Client: The target is archaeal 50S ribosomal protein L18e, or possibly one domain of it: MYGTSNVNLRILIASLKKKSNFWKKVSELLSVPARKRITVNLGKLNDYKDGDIVVIPGKLVAGGQLDKKLTISCWRFSEAVLTKIKNSGSKVVSLHDLAMKDSNGNTLRLVA
The starting design is a 67-residue minibinder: SSPREEYRAFLVAQDMSIKRELERELRKKPGMSEADIQRELKKFEAQMEKDIAAEMEEEEKELLAAQ

Predicted starting complex, target first:
Amino acid sequence: MYGTSNVNLRILIASLKKKSNFWKKVSELLSVPARKRITVNLGKLNDYKDGDIVVIPGKLVAGGQLDKKLTISCWRFSEAVLTKIKNSGSKVVSLHDLAMKDSNGNTLRLVA
Amino acid sequence: SSPREEYRAFLVAQDMSIKRELERELRKKPGMSEADIQRELKKFEAQMEKDIAAEMEEEEKELLAAQ
Repeated sequence: MYGTSNVNLRILIASLKKKSNFWKKVSELLSVPARKRITVNLGKLNDYKDGDIVVIPGKLVAGGQLDKKLTISCWRFSEAVLTKIKNSGSKVVSLHDLAMKDSNGNTLRLVA
Repeated sequence: SSPREEYRAFLVAQDMSIKRELERELRKKPGMSEADIQRELKKFEAQMEKDIAAEMEEEEKELLAAQ
């Protein structure tokens, strides 16, 4: 098994493959080996607008500051990110929960 | 609660969401008894606990390395 195997990631990928083209793309980006999965600095999320729902198919790390109020969904984030997200008034939702609420994904922003 | 406790709670919540998805899929399979389903869910929970422990150790290593 390449990279650290995570049974939740495998089941998540399988679940997302059954959904819209947006979520199928998210599943594809998550399917790569762990070392090839995307990593996004928190400060990059300032490129989005207040109220946006942003999806990161990978890991969110604490680089920079977040000055926007976003709904953020990602596979993983570093522990330091949680405090910065809360300080910006942003919130986190799991990929699975978001996909259950919005299986289409037309209004979601893919961060890749 | 502490940032570390909040982080662990996020991992647990995500895993529980995925476990409910697994249960839904298992209950769709013909020929699956309740005992079969519970056996598979227990196997999943055991792996979840191992995966969460590994994630917590990795975050601790990263935190210590940043000191």
Where do they meet?

Consultant: The binder's two helices lie against a target surface that includes N6, V7, N8 and I11 on one side, W75 through E79 on the other, and H96 and D97 nearby. All structures and binding effects here are computed, not measured. Each trial is compared with the baseline, the best design so far.

Client: Trial 1 makes R4F and E62D. Binder R4, in helix 1, has a salt bridge and a backbone hydrogen bond with target E79. Binder E62, in helix 2, pairs with target K59. What happens?

Consultant: Predicted binding is weaker, and the baseline stays. The binder cannot be placed reliably, so its new contacts are unknown. Lost charge at 4 or shorter reach at 62 could be responsible.

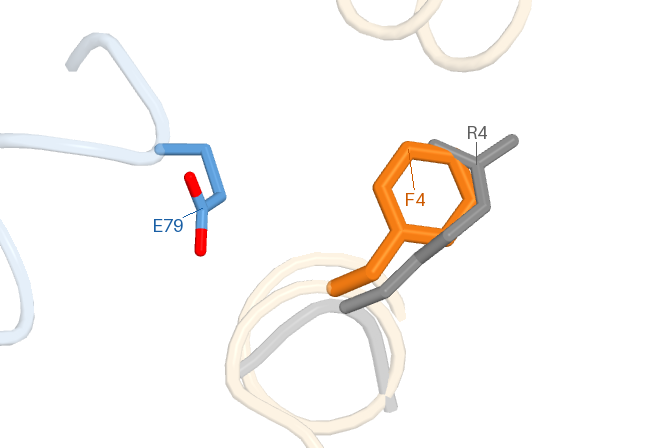
R4F near target E79, with the old side chain gray, the new one orange and target residues blue. Here and below, any dashes link polar atoms that lie close in one sampled model; the text counts only contacts that most of the models share.

Client: Trial 2 is E6Q in helix 1, where the glutamate forms a salt bridge with target K86.

Consultant: It scores level with the baseline and is not kept. Glutamine hydrogen-bonds to K86 and rests against target L82, apparently a fair substitute for the charge pair.

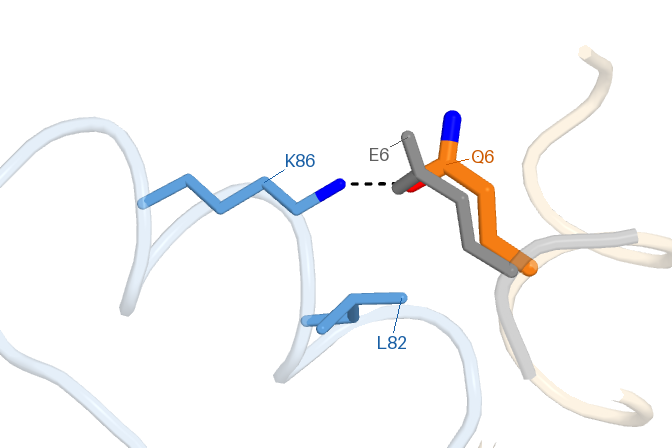
E6Q with target L82 and K86.

Client: What about trial 3, F10Y with E21G? In helix 1, F10 lies against target F77 and V92, and E21 against target H96.

Consultant: The modelled interaction is about the same, so neither is adopted. Tyrosine keeps the ring's partners, glycine makes no lasting contact, and binder F44 gains target N8. The glutamate may contribute little, though the two effects could cancel.

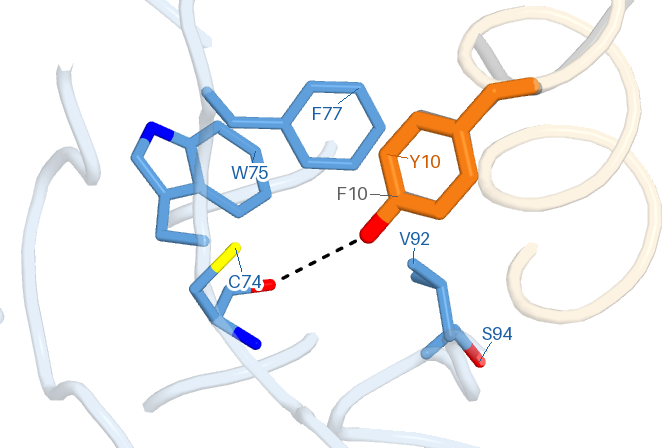
F10Y with target C74, W75, F77, V92 and S94.

Client: Trial 4 is I18F. This helix 1 isoleucine nestles among target N8, I11, L12 and H96.

Consultant: The change is predicted to destabilize the complex and is dropped. No dependable binding arrangement emerges. A rigid ring is probably too bulky for such an enclosed spot.

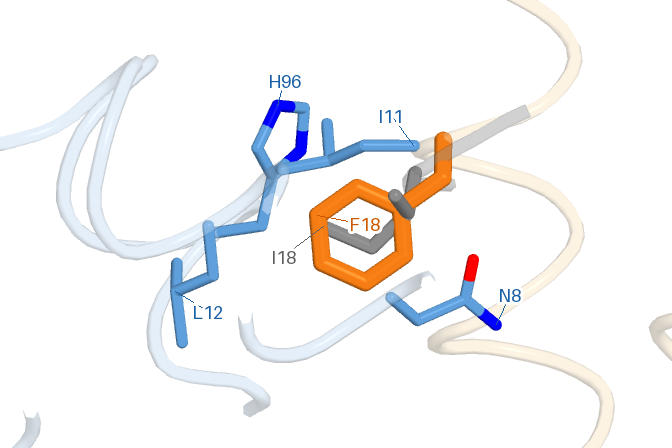
I18F among target N8, I11, L12 and H96.

Client: In trial 5, L22Y replaces a helix 1 leucine that leans on target I11.

Consultant: Predicted binding is stronger, making this the baseline. Tyrosine still meets I11, perhaps covering it more fully. Other contacts may help too: binder D15 gains a salt bridge to target R76, binder F44 reaches target N8, and binder E55 hydrogen-bonds to target N6.

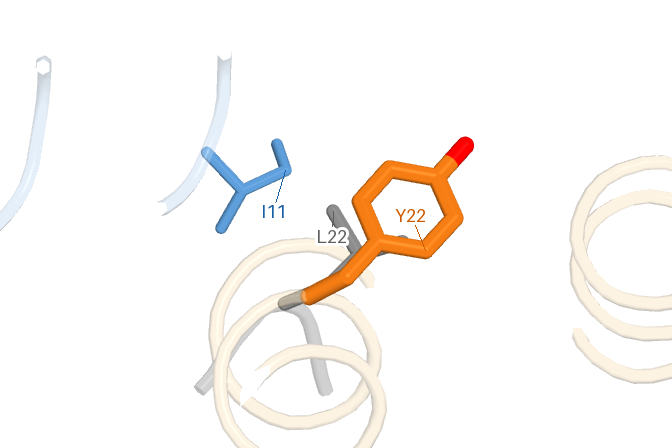
L22Y beside target I11.

Client: Trial 6 tries D15T in helix 1. The aspartate has that bridge to R76, and it touches and hydrogen-bonds to target N8.

Consultant: Predicted binding is essentially unchanged, and D15 stays. Threonine only grazes N8. Binder F44, Q47 and D51 also lose packing contacts, while binder R4 and E21 gain some. The aspartate's bonds seem dispensable, perhaps because water competes for them.

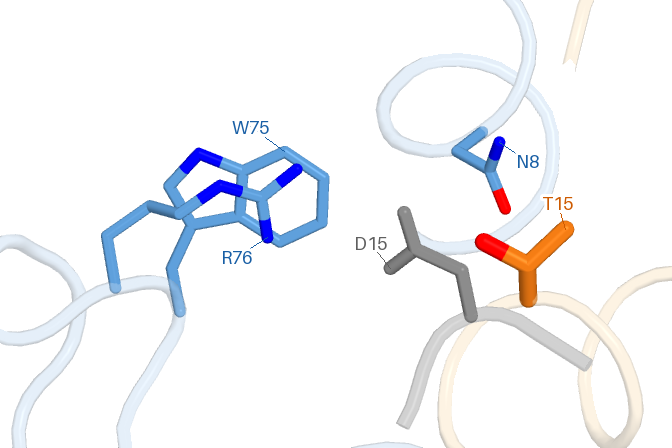
D15T with target N8, W75 and R76.

Client: And trial 7, E55W? This helix 2 glutamate hydrogen-bonds to target N6 and lies along target R76, forming a salt bridge.

Consultant: It scores about even, so the baseline holds. Tryptophan settles against target K59 and R76, while binder L11, D15 and D51 lose contacts. A broad ring against long basic side chains may just offset the losses.

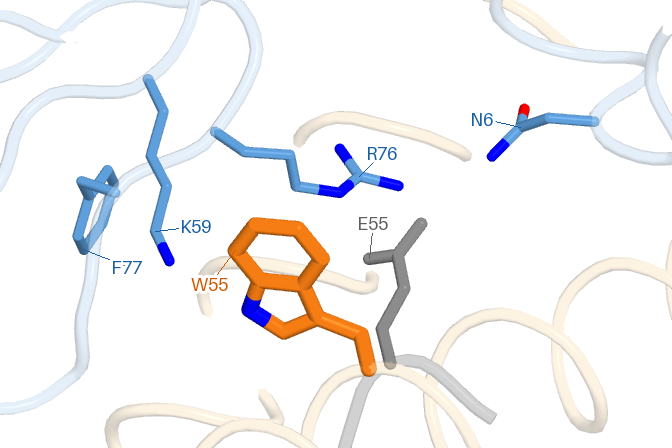
E55W with target N6, K59, R76 and F77.

Client: Trial 8 is L11A, at the helix 1 leucine that rests on target R76.

Consultant: The modelled interaction gets weaker, and leucine stays. Alanine still touches R76, but binder Y7 and D51 lose hydrogen bonds to the target backbone, and binder Q47 leaves target V7. Despite packing gains at binder R4 and I18, leucine's bulk may be needed to seat both helices.

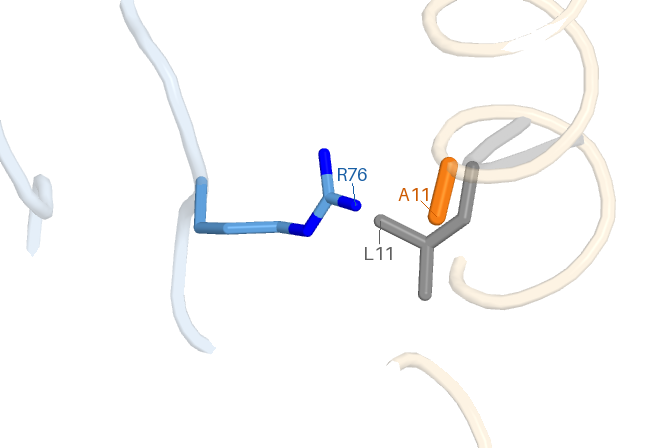
L11A beside target R76.

Client: Trial 9 makes E21Y, where the binder's glutamate touches target H96.

Consultant: This scores above the baseline and replaces it. Tyrosine keeps H96 and extends to target I11 and S15, although binder D15 loses its hydrogen bond to target N8. The ring probably covers surface that glutamate leaves open.

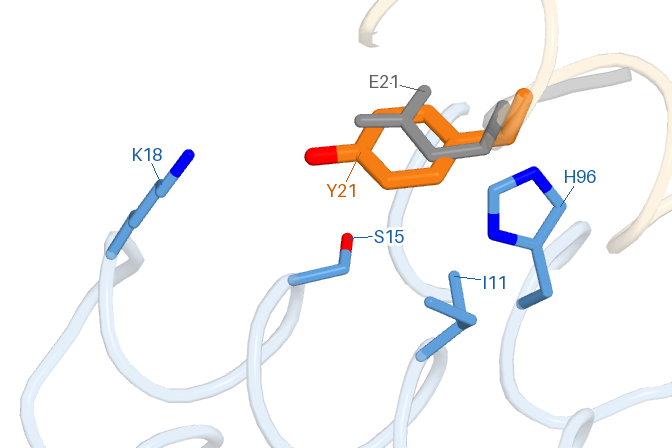
E21Y with target I11, S15, K18 and H96.

Client: Trial 10 is Y7L in helix 1. The tyrosine lies against target F77, S78 and E79 and hydrogen-bonds to the F77 backbone.

Consultant: The change is predicted to stabilize the complex and is carried forward. Leucine sits against target E79 and L82, while binder D15 trades its R76 bridge for the hydrogen bond to target N8. A nonpolar fit against L82 seems worth more than the tyrosine's hydrogen bond.

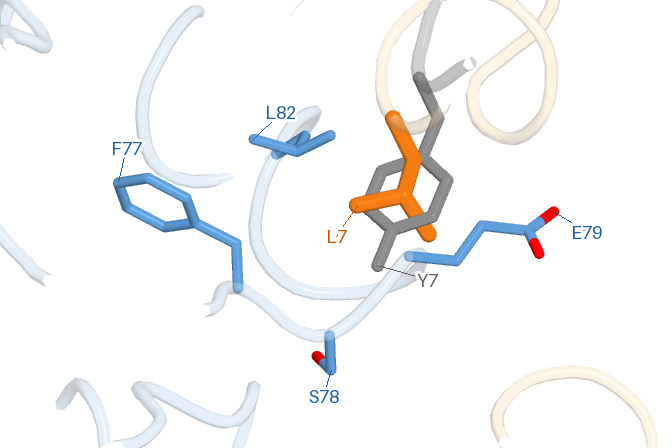
Y7L with target F77, S78, E79 and L82.

Client: How does trial 11, Q14N, fare? This helix 1 glutamine fits against target W75 and S94.

Consultant: Predicted binding is much weaker, so Q14 remains. Asparagine keeps S94 but loses W75, and binder D15 loses a backbone hydrogen bond with target N8. The amide is the same, so the shorter reach is the likely cause.

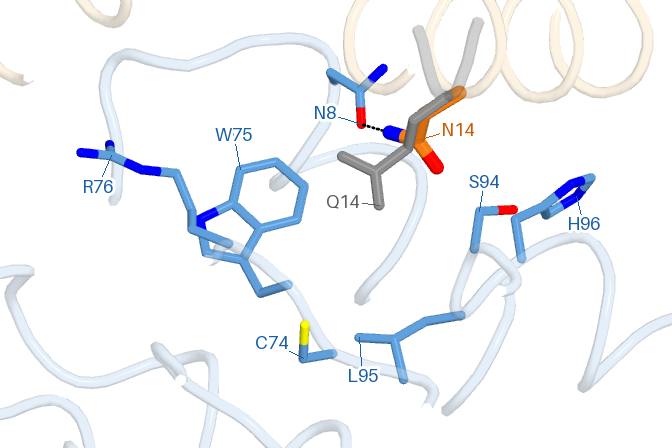
Q14N with target N8, C74, W75, R76 and S94 through H96.

Client: Trial 12 combines Y21Q and E59D. Binder Y21 covers target I11, S15 and H96. Binder E59, in helix 2, pairs with target K59, touches S78 and hydrogen-bonds to the backbone of E79, close to that residue's negative charge.

Consultant: The pair scores far below the baseline and is discarded. Glutamine merely brushes H96. Aspartate keeps the backbone bond and presses against the like-charged E79, but loses K59 and S78. Binder R4 and D15 lose hydrogen bonds too. Both lost ring coverage and uncompensated repulsion are plausible causes.

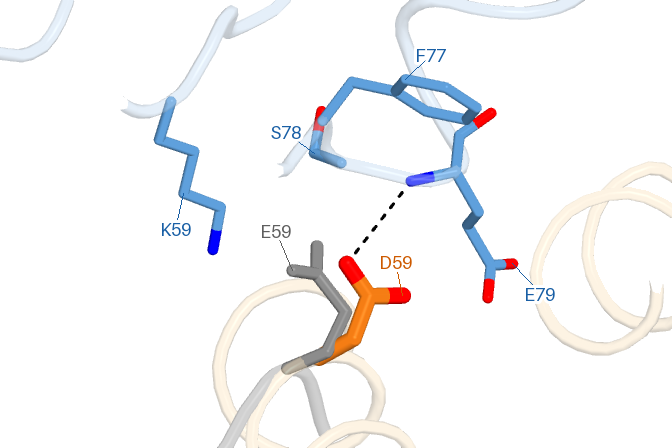
E59D with target K59, F77, S78 and E79.

Client: Trial 13 brings R8H and M48T. Binder R8, in helix 1, has no persistent target contact, and binder M48, in helix 2, skims target V7 and N8.

Consultant: The modelled interaction gets much stronger, and both join the baseline. Threonine hydrogen-bonds to target N8, while binder D15 gives up its hydrogen bonds there. Histidine makes no lasting contact. A better partner for N8 is a tempting explanation, but neither change appears alone, so the credit cannot be divided.

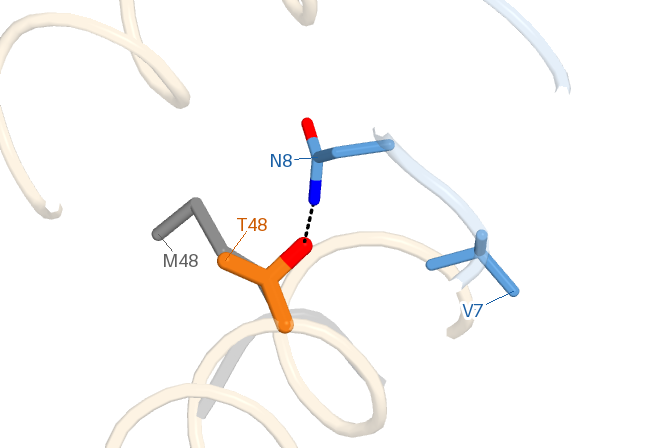
M48T with target V7 and N8.

Client: Trial 14 is E6D, at the binder glutamate paired with target K86.

Consultant: Predicted binding holds steady, and E6 stays. Aspartate keeps the salt bridge. Together with E6Q, this suggests that the flexible lysine accepts various polar partners.

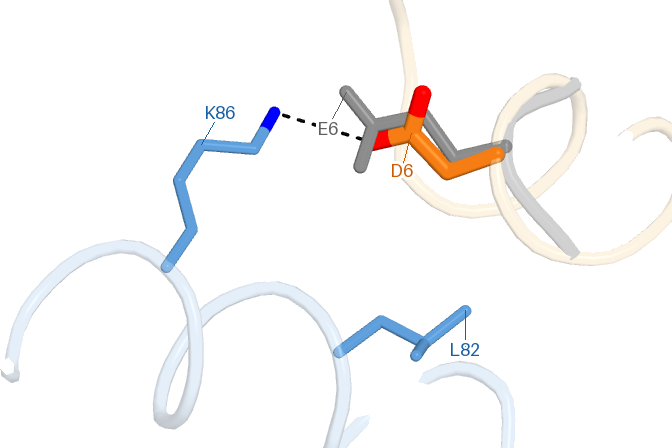
E6D with target L82 and K86.

Client: In trial 15, F44A replaces the helix 2 ring lying across target V7, N8 and I11.

Consultant: This is predicted to destabilize the complex greatly and is not kept. Alanine hardly reaches V7, though binder D15 regains its hydrogen bond to N8. Removing the ring probably leaves a gap over a largely nonpolar patch.

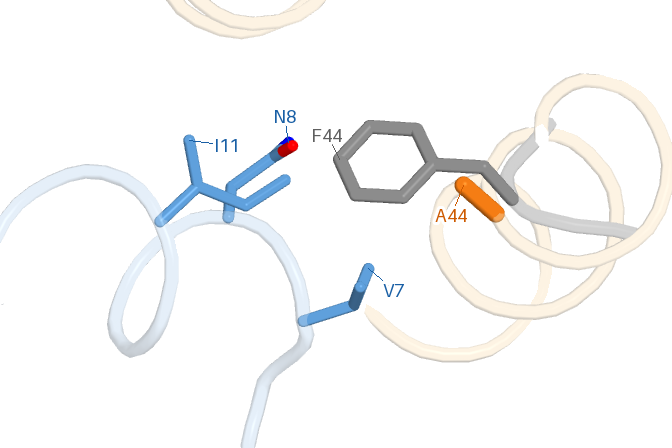
F44A with target V7, N8 and I11.

Client: Trial 16 pairs Y22R with E25Y in helix 1. Y22 rests on target I11, and E25 forms a salt bridge with target K18.

Consultant: The design scores below the baseline, which stands. Arginine still touches I11, but the new tyrosine finds no stable partner. The cost could come from the lost bridge, from a positive charge near I11 and K18, or from both.

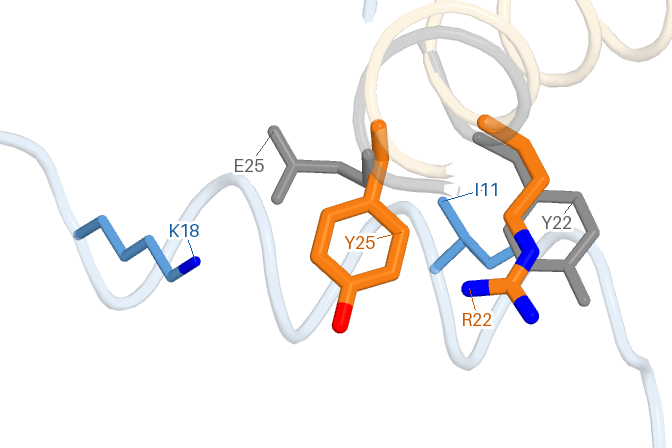
Y22R and E25Y with target I11 and K18.

Client: Trial 17 is D51S in helix 2. The aspartate touches target N6 and hydrogen-bonds to the backbone of target V7.

Consultant: The modelled interaction gets weaker, so D51 remains. Serine scarcely touches N6 and loses the backbone bond, while binder D15 and S17 gain hydrogen bonds to target N8 and H96. Serine is probably too short to replace the carboxylate.

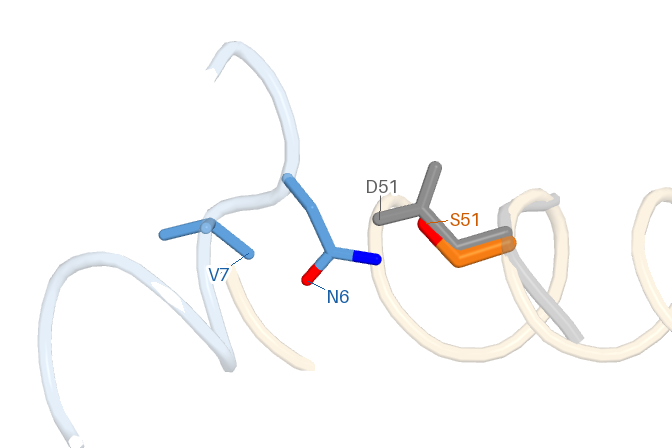
D51S with target N6 and V7.

Client: Which design is best overall?

Consultant: The one from trial 13, carrying Y7L, R8H, E21Y, L22Y and M48T. Its predicted binding is much stronger than the starting design's, and its interface is modelled with confidence.
Its sequence is: SSPREELHAFLVAQDMSIKRYYERELRKKPGMSEADIQRELKKFEAQTEKDIAAEMEEEEKELLAAQ

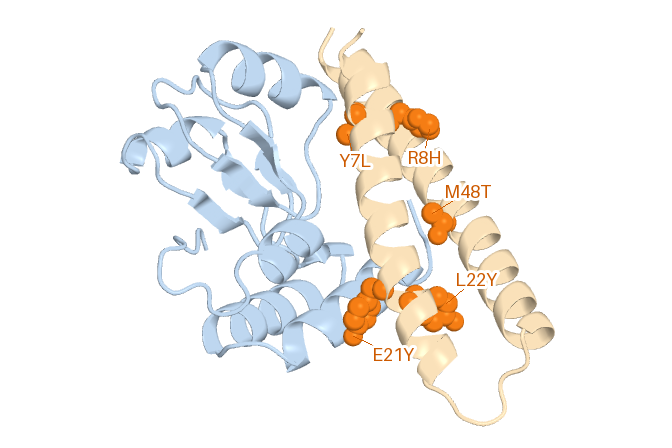
The final complex, with the target pale blue, the binder pale orange and side chains that differ from the start as orange spheres.

Client: What does this target want from a binder?

Consultant: The predictions favor broad coverage around target V7, N8 and I11, with binder F44 and tyrosines at 21 and 22 surrounding a compact I18. Across the site, they favor binder Q14 reaching target W75, L11 against target R76, and L7 against target L82.

Among the binder's polar residues, they favor D51 at the target's V7 backbone. T48 bonding to target N8, alongside H8, and E25 and E59 pairing with target K18 and K59 also look useful, but that evidence comes only from paired changes. Binder positions 6, 15 and 55 tolerate the substitutions tried, so a salt bridge is not always essential.

The predictions argue against a bulky ring at binder position 18, against combining R4F with E62D, and against shortening L11 or D51, and above all Q14 or F44.